Target, a uracil-DNA glycosylase-like domain-containing protein from Bacillaceae: MKEVEAIIGYNNGNLDADIMFIAEAPGPKGADVTGIPLQGDATGNNFDKLLSFTRWKRSDIYITNAVLCCPTDDTGKVRKPTKHEIQNCHPYLARIIDLVNPKVIVTLGKKALEALKSIENHQIILKEDVASYTKWNNRWVYPLYHPSPQVINTKTRTMEQQRTDFKQLEHNYHKRIIKGLDPISYQKKEM

Starting design, an 82-residue minibinder: MKAIKILYFPKVKFLVEWVLLGVLKKFKLKSLDKKIDEKENPASVIILFTKGYSNKDLPKNVFEFLKKIEEISGLKVEEVEL

Backbone model:
């Protein structure tokens, strides 16, 4: 495939990351403009704030979109994909997951979670399984709500709730998952 | 297999640099012996495994990793004999 230039690079973070974040799609002002997943818009700002509550930096993790397109022109320059190209880009997510080989996949939003079904079917439901590890594809999936202002401002999943989600993700990851142990469930307690 | 050649167009040199860092991290290497030829188009980098690697499977494992990158990039990855 001579027309494929690059759909991966420094902007995705660490090729050897054990944790991968999958966002739904580039926003019109975010990754489409910057080429950097989850950057350049309010959603990206919220993601960076949430990440700052962990010990991870973008260089410790891998970040990608569920919809990946790699169309290039004859000079090898990346161009915006057509509607048909978006529909055909699905196989690249599976190849990127295989390449990075993460232990943990964090989905941000429902569409990212649904995109995993094209690789291996699952019964994970965002509303029911949010912030809970589920075994999938010989890996762990941790479904989260999208950090968009729409989700946060409507209180579907508040910033405080998402902060807790990230802290629980990190705690189980560092204390159990990277040691080859199963994660433990946390009992929800109202404060 | 003693060497791996990566062919790339100069506009994506940053991708090659990132990939080589990925190899160092994934295989826990401090450095890579390599030769770079940017006088040709496409340019090339040759990764050498002729010295000091105690893991004899390292060249095969690096090659397999790089072939996965080839599938989703504009890079071409070849084995070469030296």
């Amino acid at each position: 495939m001579k027309e494929v230039e690059a759909i991966i690079g420094y902007n995705n973070g660490n090729l050897d990351a054990d944790i991968m974040f999958i966002a739904e799609a580039p926003g019109p002002k975010g990754a489409d403009v910057t080429g950097i997943p989850l950057q350049g818009d309010a959603t990206g700002n919220n993601f960076d704030k949430l990440l700052s509550f962990t010990r991870w930096k973008r260089s410790d993790i891998y970040i990608t979109n569920a919809v990946l397109c790699c169309p290039t022109d004859d000079t090898g320059k990346v161009r915006k994909p057509t509607k048909h190209e978006i529909q055909n880009c699905h196989p690249y997510l599976a190849r990127i997951i295989d390449l990075v080989n993460p232990k943990v996949i964090v989905t941000l939003g429902k569409k990212a979670l649904e995109a995993l079904k094209s690789i291996e079917n699952h019964q994970i439901i965002l509303k029911e399984d949010v912030a809970s590890y589920t075994k999938w594809n010989n890996r762990w999936v941790y479904p989260l709500y999208h950090p968009s202002p729409q989700v946060i401002n409507t209180k579907t999943r508040t910033m405080e709730q998402q902060r807790t989600d990230f802290k629980q993700l990190e705690h189980n990851y560092h204390k159990r998952i990277i040691k080859g142990l199963d994660p433990i469930s946390y009992q929800k307690k109202e404060m | 297999m003693k060497a791996i050649k990566i062919l790339y167009f100069p506009k994506v040199k940053f991708l090659v640099e990132w990939v080589l860092l990925g190899v160092l991290k994934k295989f826990k290497l401090k450095s890579l012996d390599k030769k770079i030829d940017e006088k040709e188009n496409p340019a090339s980098v040759i990764i050498l495994f002729t010295k000091g690697y105690s893991n004899k499977d390292l060249p095969k494992n690096v090659f397999e990793f790089l072939k996965k990158i080839e599938e989703i990039s504009g890079l071409k990855v070849e084995e070469v004999e030296l």

The site comprised most of the target's N-terminal stretch from M1 to D16, strand residue Y62, and a helical face bearing Y92, R95, I96, D98, L99 and V100, followed by N101. All structures and binding outcomes here were computed, not measured. Each variant was built on the best design so far, called the reference. The first reference was the starting design, which could not be placed reliably on the target.

Variant 1 combined K11H, F65V, I72G and G74H, and it underperformed in silico. Neither it nor the start had a dependable pose, so contacts could not explain the effect of these loop and helix 2 substitutions. The start remained the reference.

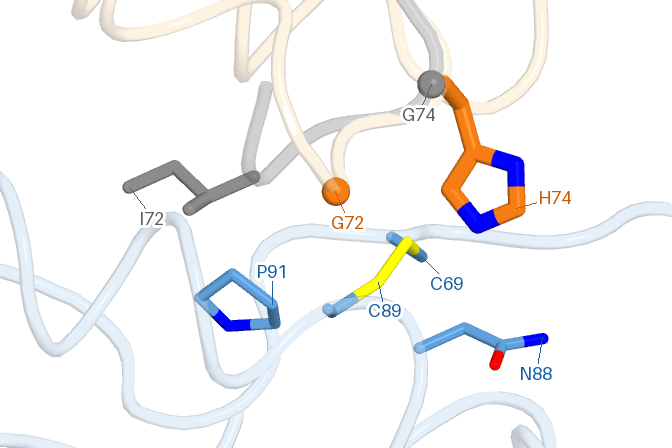
I72G and G74H near target C69, N88, C89 and P91, with the old binder laid onto the new pose, old side chains in gray, new ones in orange and target residues in blue. The close-ups each come from a single predicted structure, whose polar contacts are dashed; only those that persist from model to model count as bonds in the text.

Variant 2, I72L, was strongly favored by the calculation. The binder now took up a defined pose, in which L72 of helix 2 nestled among target I7, I8, R95, I96 and L99 and formed a backbone-to-backbone hydrogen bond with target I7. Leucine branches one carbon farther from the backbone than isoleucine, which probably suited both the helix and the shape of this largely hydrophobic patch. This variant became the reference.

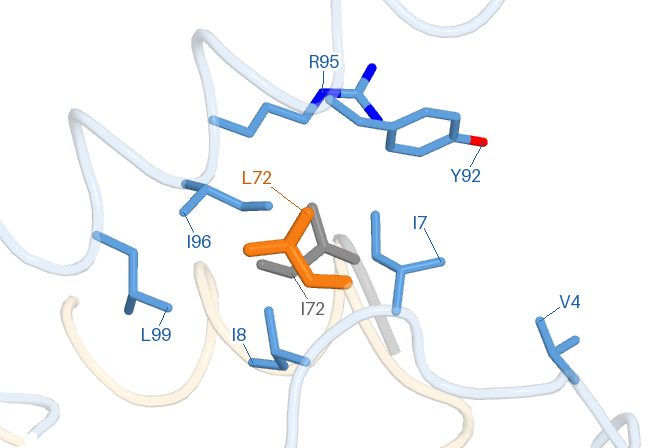
I72L among target I7, I8, R95, I96 and L99.

Variant 3, F9D, was predicted to destabilize the complex severely. Loop residue F9 had lain against target M1, K2 and E3, and with aspartate no reliable pose remained. The substitution removed a broad packing surface and may have added repulsion from target E3, so F9 stayed.

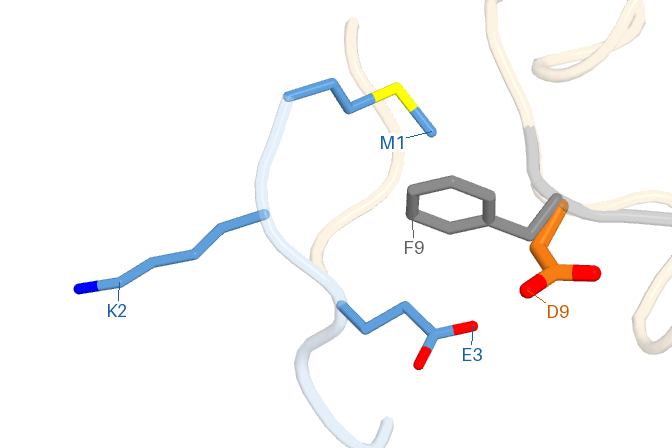
F9D beside target M1, K2 and E3.

Variant 4 carried L7F, F65M, L72S and S73G. It underperformed by a wide margin in silico and lost the pose. In the reference, L7 had met target M1, F65 had covered target L15 and L99, and S73 had grazed target A6. A small polar serine in the hydrophobic seat of L72 was a likely cause, though it was not tested alone.

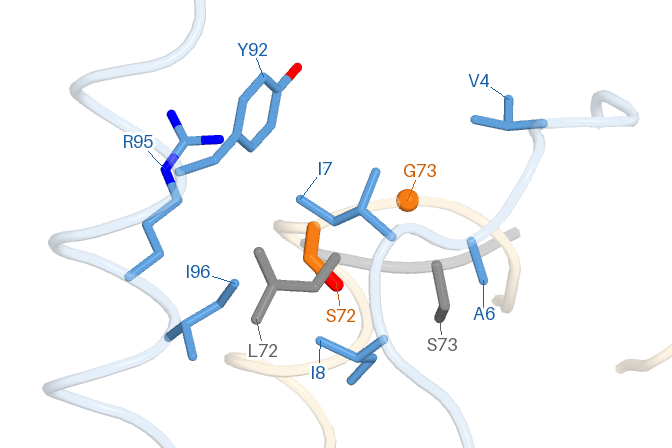
L72S and S73G with target A6, I7, I8, R95 and I96.

The calculation strongly disfavored variant 5, Y8E. Y8, in strand 1, had only brushed target M1, too little contact to explain why the pose disappeared. The aromatic ring may have supported the binder's own fold in a way glutamate could not.

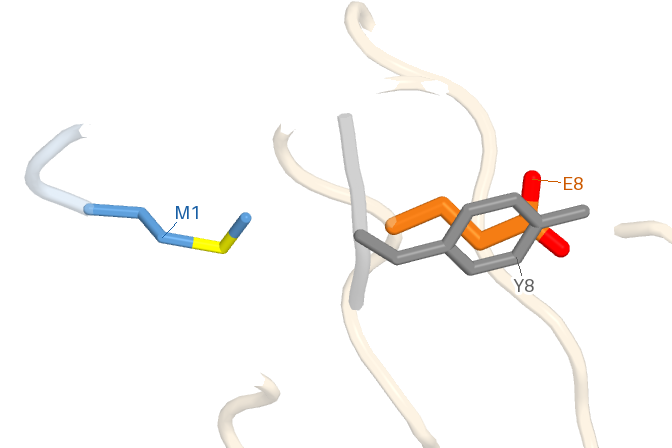
Y8E next to target M1.

Variant 6, with L7T, F9H, F14E and W18Y, was predicted to destabilize the complex greatly. L7 and F9 had held the target's N-terminus, and F14 had touched target Y10. W18, in helix 1, had spread across target I8, G9, Y10, L15 and Y62 while hydrogen bonding to the backbone of target G13. Tyrosine probably could not reproduce that geometry, but any of the four substitutions could have contributed to losing the pose.

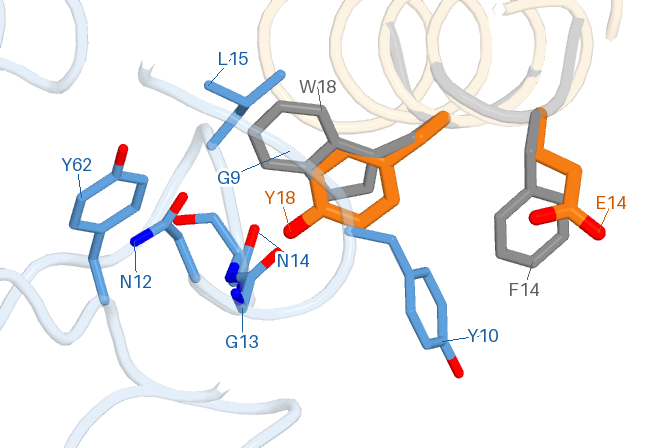
W18Y and F14E near target G9, Y10, G13, L15 and Y62.

Variant 7, L15K, fell far short of the reference in silico and could not be placed with confidence. The binder's L15 had made only glancing contact with target A6, I8 and G9. Lysine may have brought an unpaired charge to this nonpolar spot or disturbed the packing of helix 1. The reference still carried I72L alone.

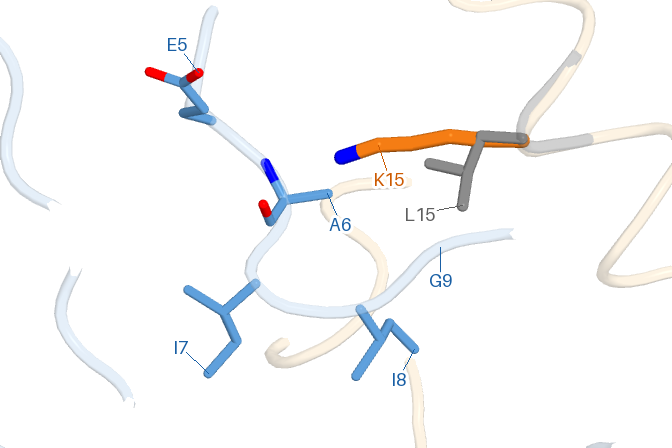
L15K alongside target E5 through G9.

Variant 8, V12Y, was predicted to stabilize the complex. Loop residue V12 had made no consistent contact, whereas Y12 hydrogen bonded to the backbone of target V4. L72 no longer packed against target L99, but the longer side chain's hold on the target's loop apparently outweighed that loss. V12Y joined I72L in the reference.

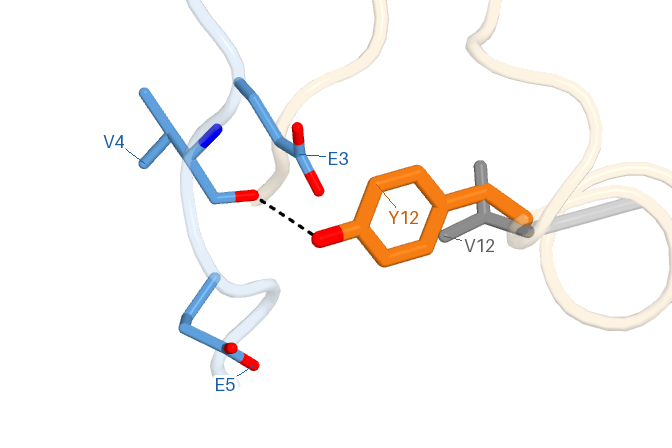
V12Y beside target E3, V4 and E5.

Variant 9 introduced F9H, L15A, K28H and K76Y and was heavily disfavored by the calculation. F9 and K76 had both rested on target M1, K28 had formed a salt bridge with target D16, and the binder's L15 had made only faint contact. No dependable pose survived. A more polar ring at position 9 and the loss of charge at 28 were plausible causes that could not be separated.

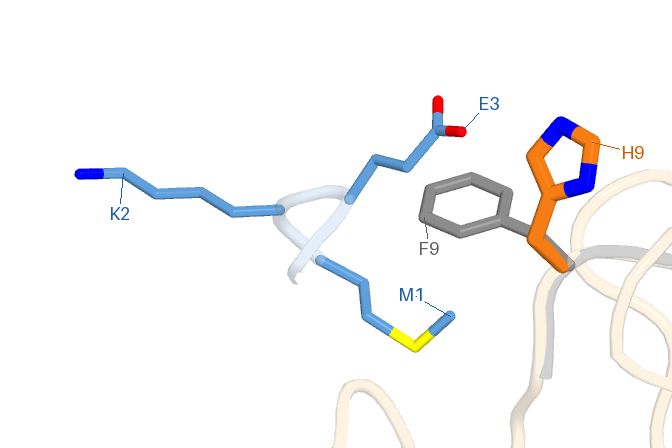
F9H with target M1, K2 and E3.

Variant 10, made of L7R, K11H, Y12R and L15W, underperformed badly in silico. It altered the L7 packing on target M1, the K11 salt bridge with target E3 and the Y12 hydrogen bond, while adding bulk at position 15. Disturbing several neighboring contacts along the target's N-terminus may explain why the binder no longer settled.

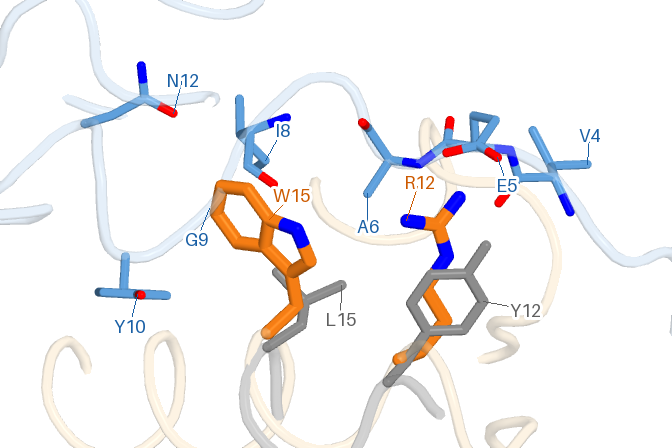
L15W and Y12R near target V4, A6, I8, G9 and Y10.

For variant 11, Y12I, L15K, K25I and K26E, a large destabilization was predicted. K26 had paired with target D16 and hydrogen bonded to the backbones of target L15 and V100, while K25 had only skimmed the surface. Glutamate at 26 would be expected to repel that aspartate. However, L15K alone had already abolished the pose, so its loss here could not be pinned on K26E.

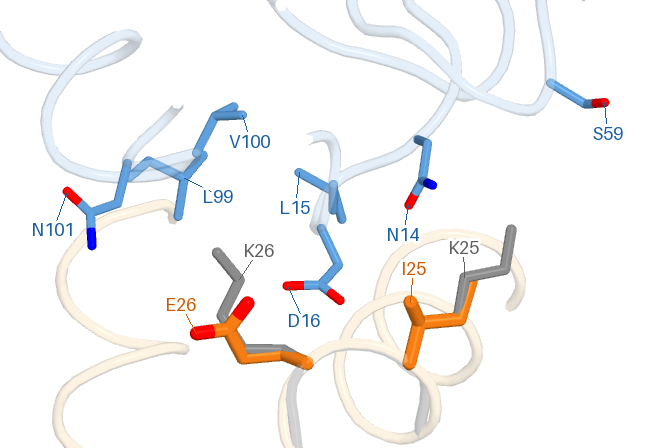
K26E and K25I facing target N14, L15, D16, S59 and V100.

Variant 12 combined F9W, W18K, K26I and L72I, and the calculation sharply disfavored it. It enlarged the ring on target M1 to E3, removed the tryptophan by target Y10 and took away a charge partner of target D16. It also restored the isoleucine of the unplaced starting design, which might by itself have accounted for the missing pose.

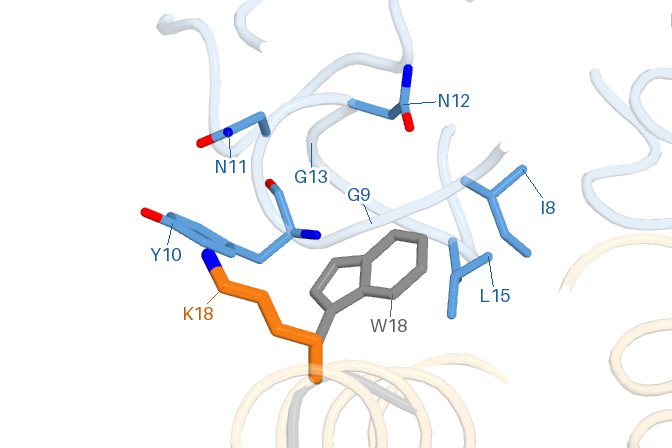
W18K among target I8, G9, Y10, G13 and L15.

Variant 13, with Y12F, K25R, K68L and E71R, greatly underperformed in silico and had no trustworthy pose. Phenylalanine lacked the hydroxyl that presumably bonded to target V4, and leucine could not keep the K68 salt bridge with target D98. K25 and E71 had been marginal contacts, although arginine at 71 may have repelled target R95. No single cause was isolated.

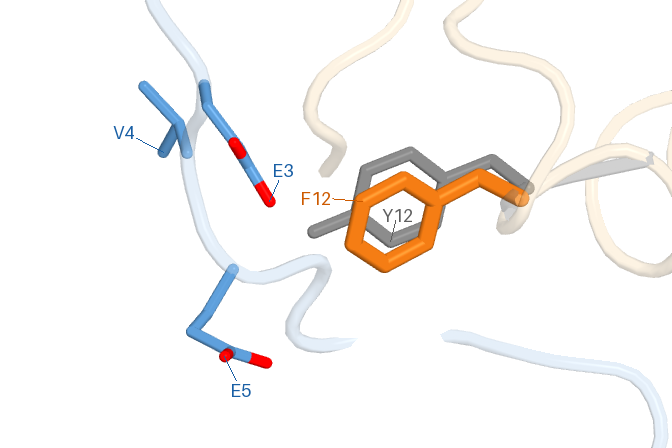
Y12F next to target E3, V4 and E5.

Variant 14 carried Y12K, W18Y, K25F and I69F and was predicted to destabilize the complex substantially. I69 had fitted against target I8, L15 and L99, where phenylalanine may have been too bulky. The hydrogen-bonding rings of Y12 and W18 were replaced too, leaving several explanations for the loss of a defined pose. The reference was unchanged.

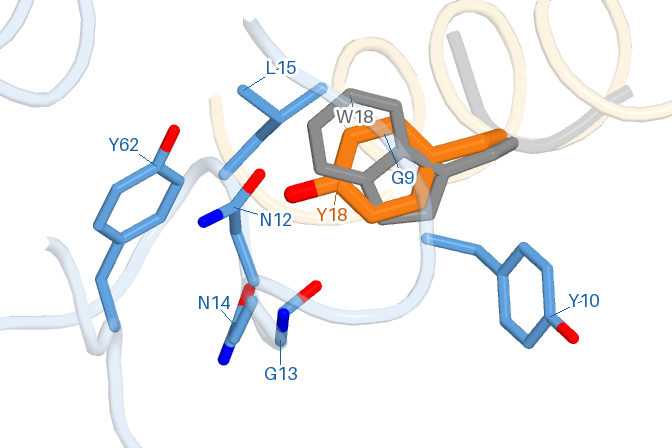
W18Y with target G9, Y10, G13, L15 and Y62.

Variant 15, comprising L7M, F14D, L21D and F65W, outperformed the reference in silico. W65 kept the packing of F65 on target L15 and L99 and added a hydrogen bond to the backbone of target L99, presumably through its indole NH. D14 lay against target Y10, whereas F14 had no steady contact in this reference. M7 met target M1 as leucine had, and position 21 made no lasting contact either way. The new hydrogen bond was a plausible source of the gain, but the credit belonged to the group, and all four were carried forward.

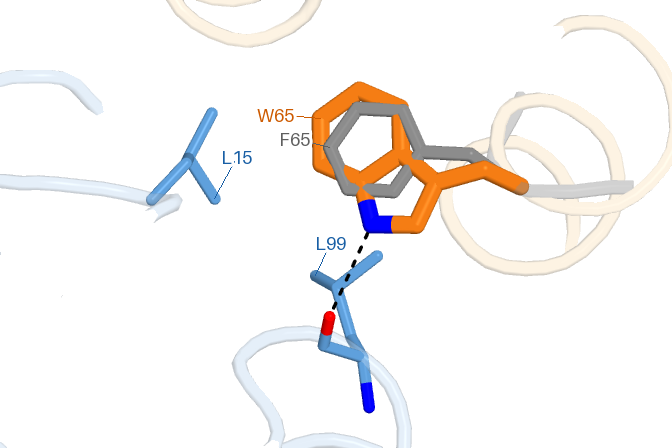
F65W against target L15 and L99.

Variant 16 brought F9V, W18T, G22Y and S73F and was strongly disfavored by the calculation. The broadly packed rings of F9 and W18 shrank, while G22, near target L15, and S73, on target A6, became large aromatics. A mixture of gaps and crowding probably cost the binder its pose.

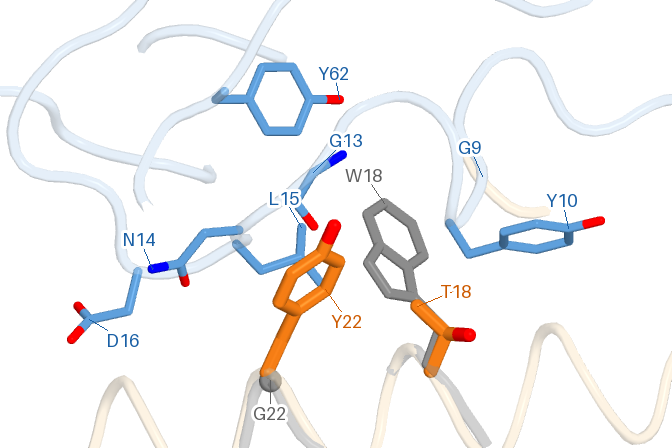
W18T and G22Y near target Y10, G13, L15, D16 and Y62.

Variant 17, G22V, was predicted to destabilize the complex severely and gave no reliable placement. G22 had scarcely touched target L15, but it lay between W18 and K26 on the same face of helix 1. Its lack of a side chain likely let that face approach the target closely.

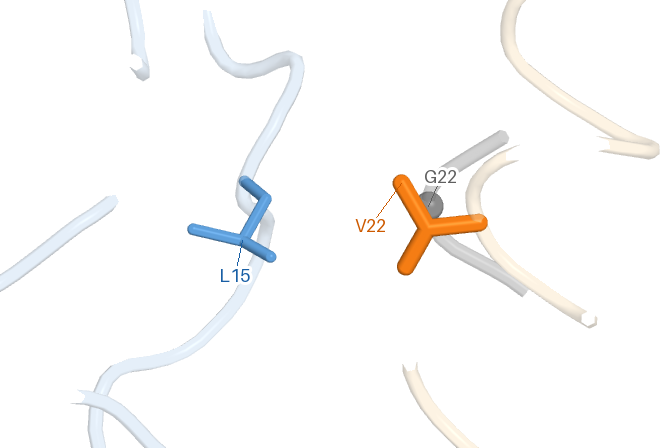
G22V beside target L15.

Variant 18, with Y8E, K26A, W65L and K76E, performed far below the reference in silico. Alanine could not supply the K26 bonds to target L15, D16 and V100, leucine lacked the indole that W65 set against target L99, and K76E reversed a charge beside target M1. Because Y8E alone had erased the pose, its absence here said little about the other three.

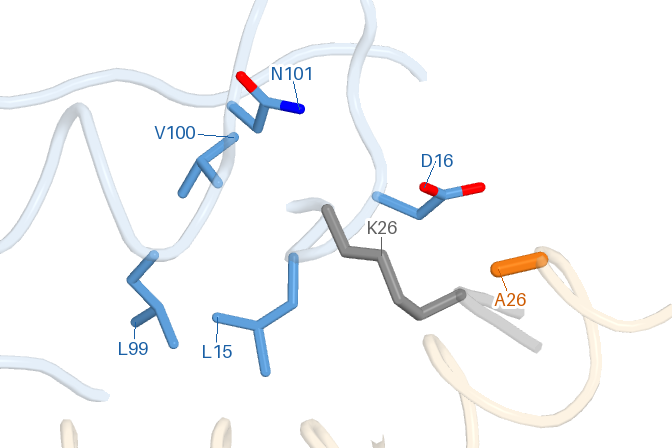
K26A with target L15, D16, L99, V100 and N101.

The best design overall was variant 15, which carried L7M, V12Y, F14D, L21D, F65W and I72L, had a confidently modelled interface and far outperformed the start in silico: MKAIKIMYFPKYKDLVEWVLDGVLKKFKLKSLDKKIDEKENPASVIILFTKGYSNKDLPKNVFEWLKKIEELSGLKVEEVEL

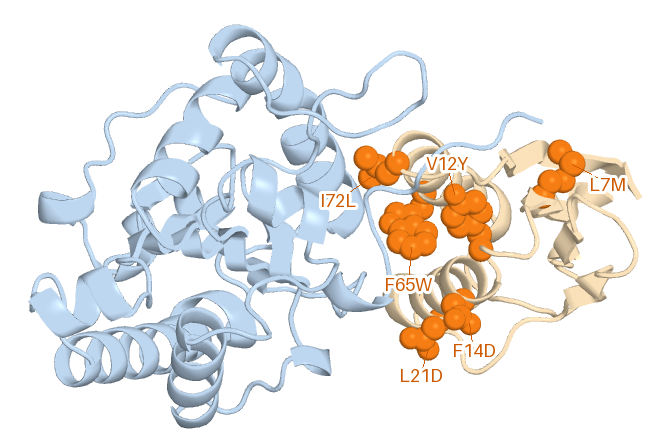
The whole final complex, with the target in pale blue, the binder in pale orange and side chains that differ from the start as orange spheres.

The predictions favored a binder with a hydrophobic center: leucine at 72 between the target's I7–I8 loop and its R95–L99 helical face, accompanied by I69 and tryptophans at 18 and 65 that both packed and hydrogen bonded to the target backbone. Along the target's N-terminus they favored phenylalanine at 9 and tyrosine at 12. Lysines at 11, 26 and 68 matched target E3, D16 and D98, respectively. Of these positions, only 9, 12 and 72 were tested singly, and the others rested on modelled contacts and grouped substitutions. The calculation disfavored isoleucine at 72, acidic residues at 8 or 9, lysine at 15 and valine in place of glycine at 22, so even the lightly touching Y8, L15 and G22 of the binder appeared best left in place.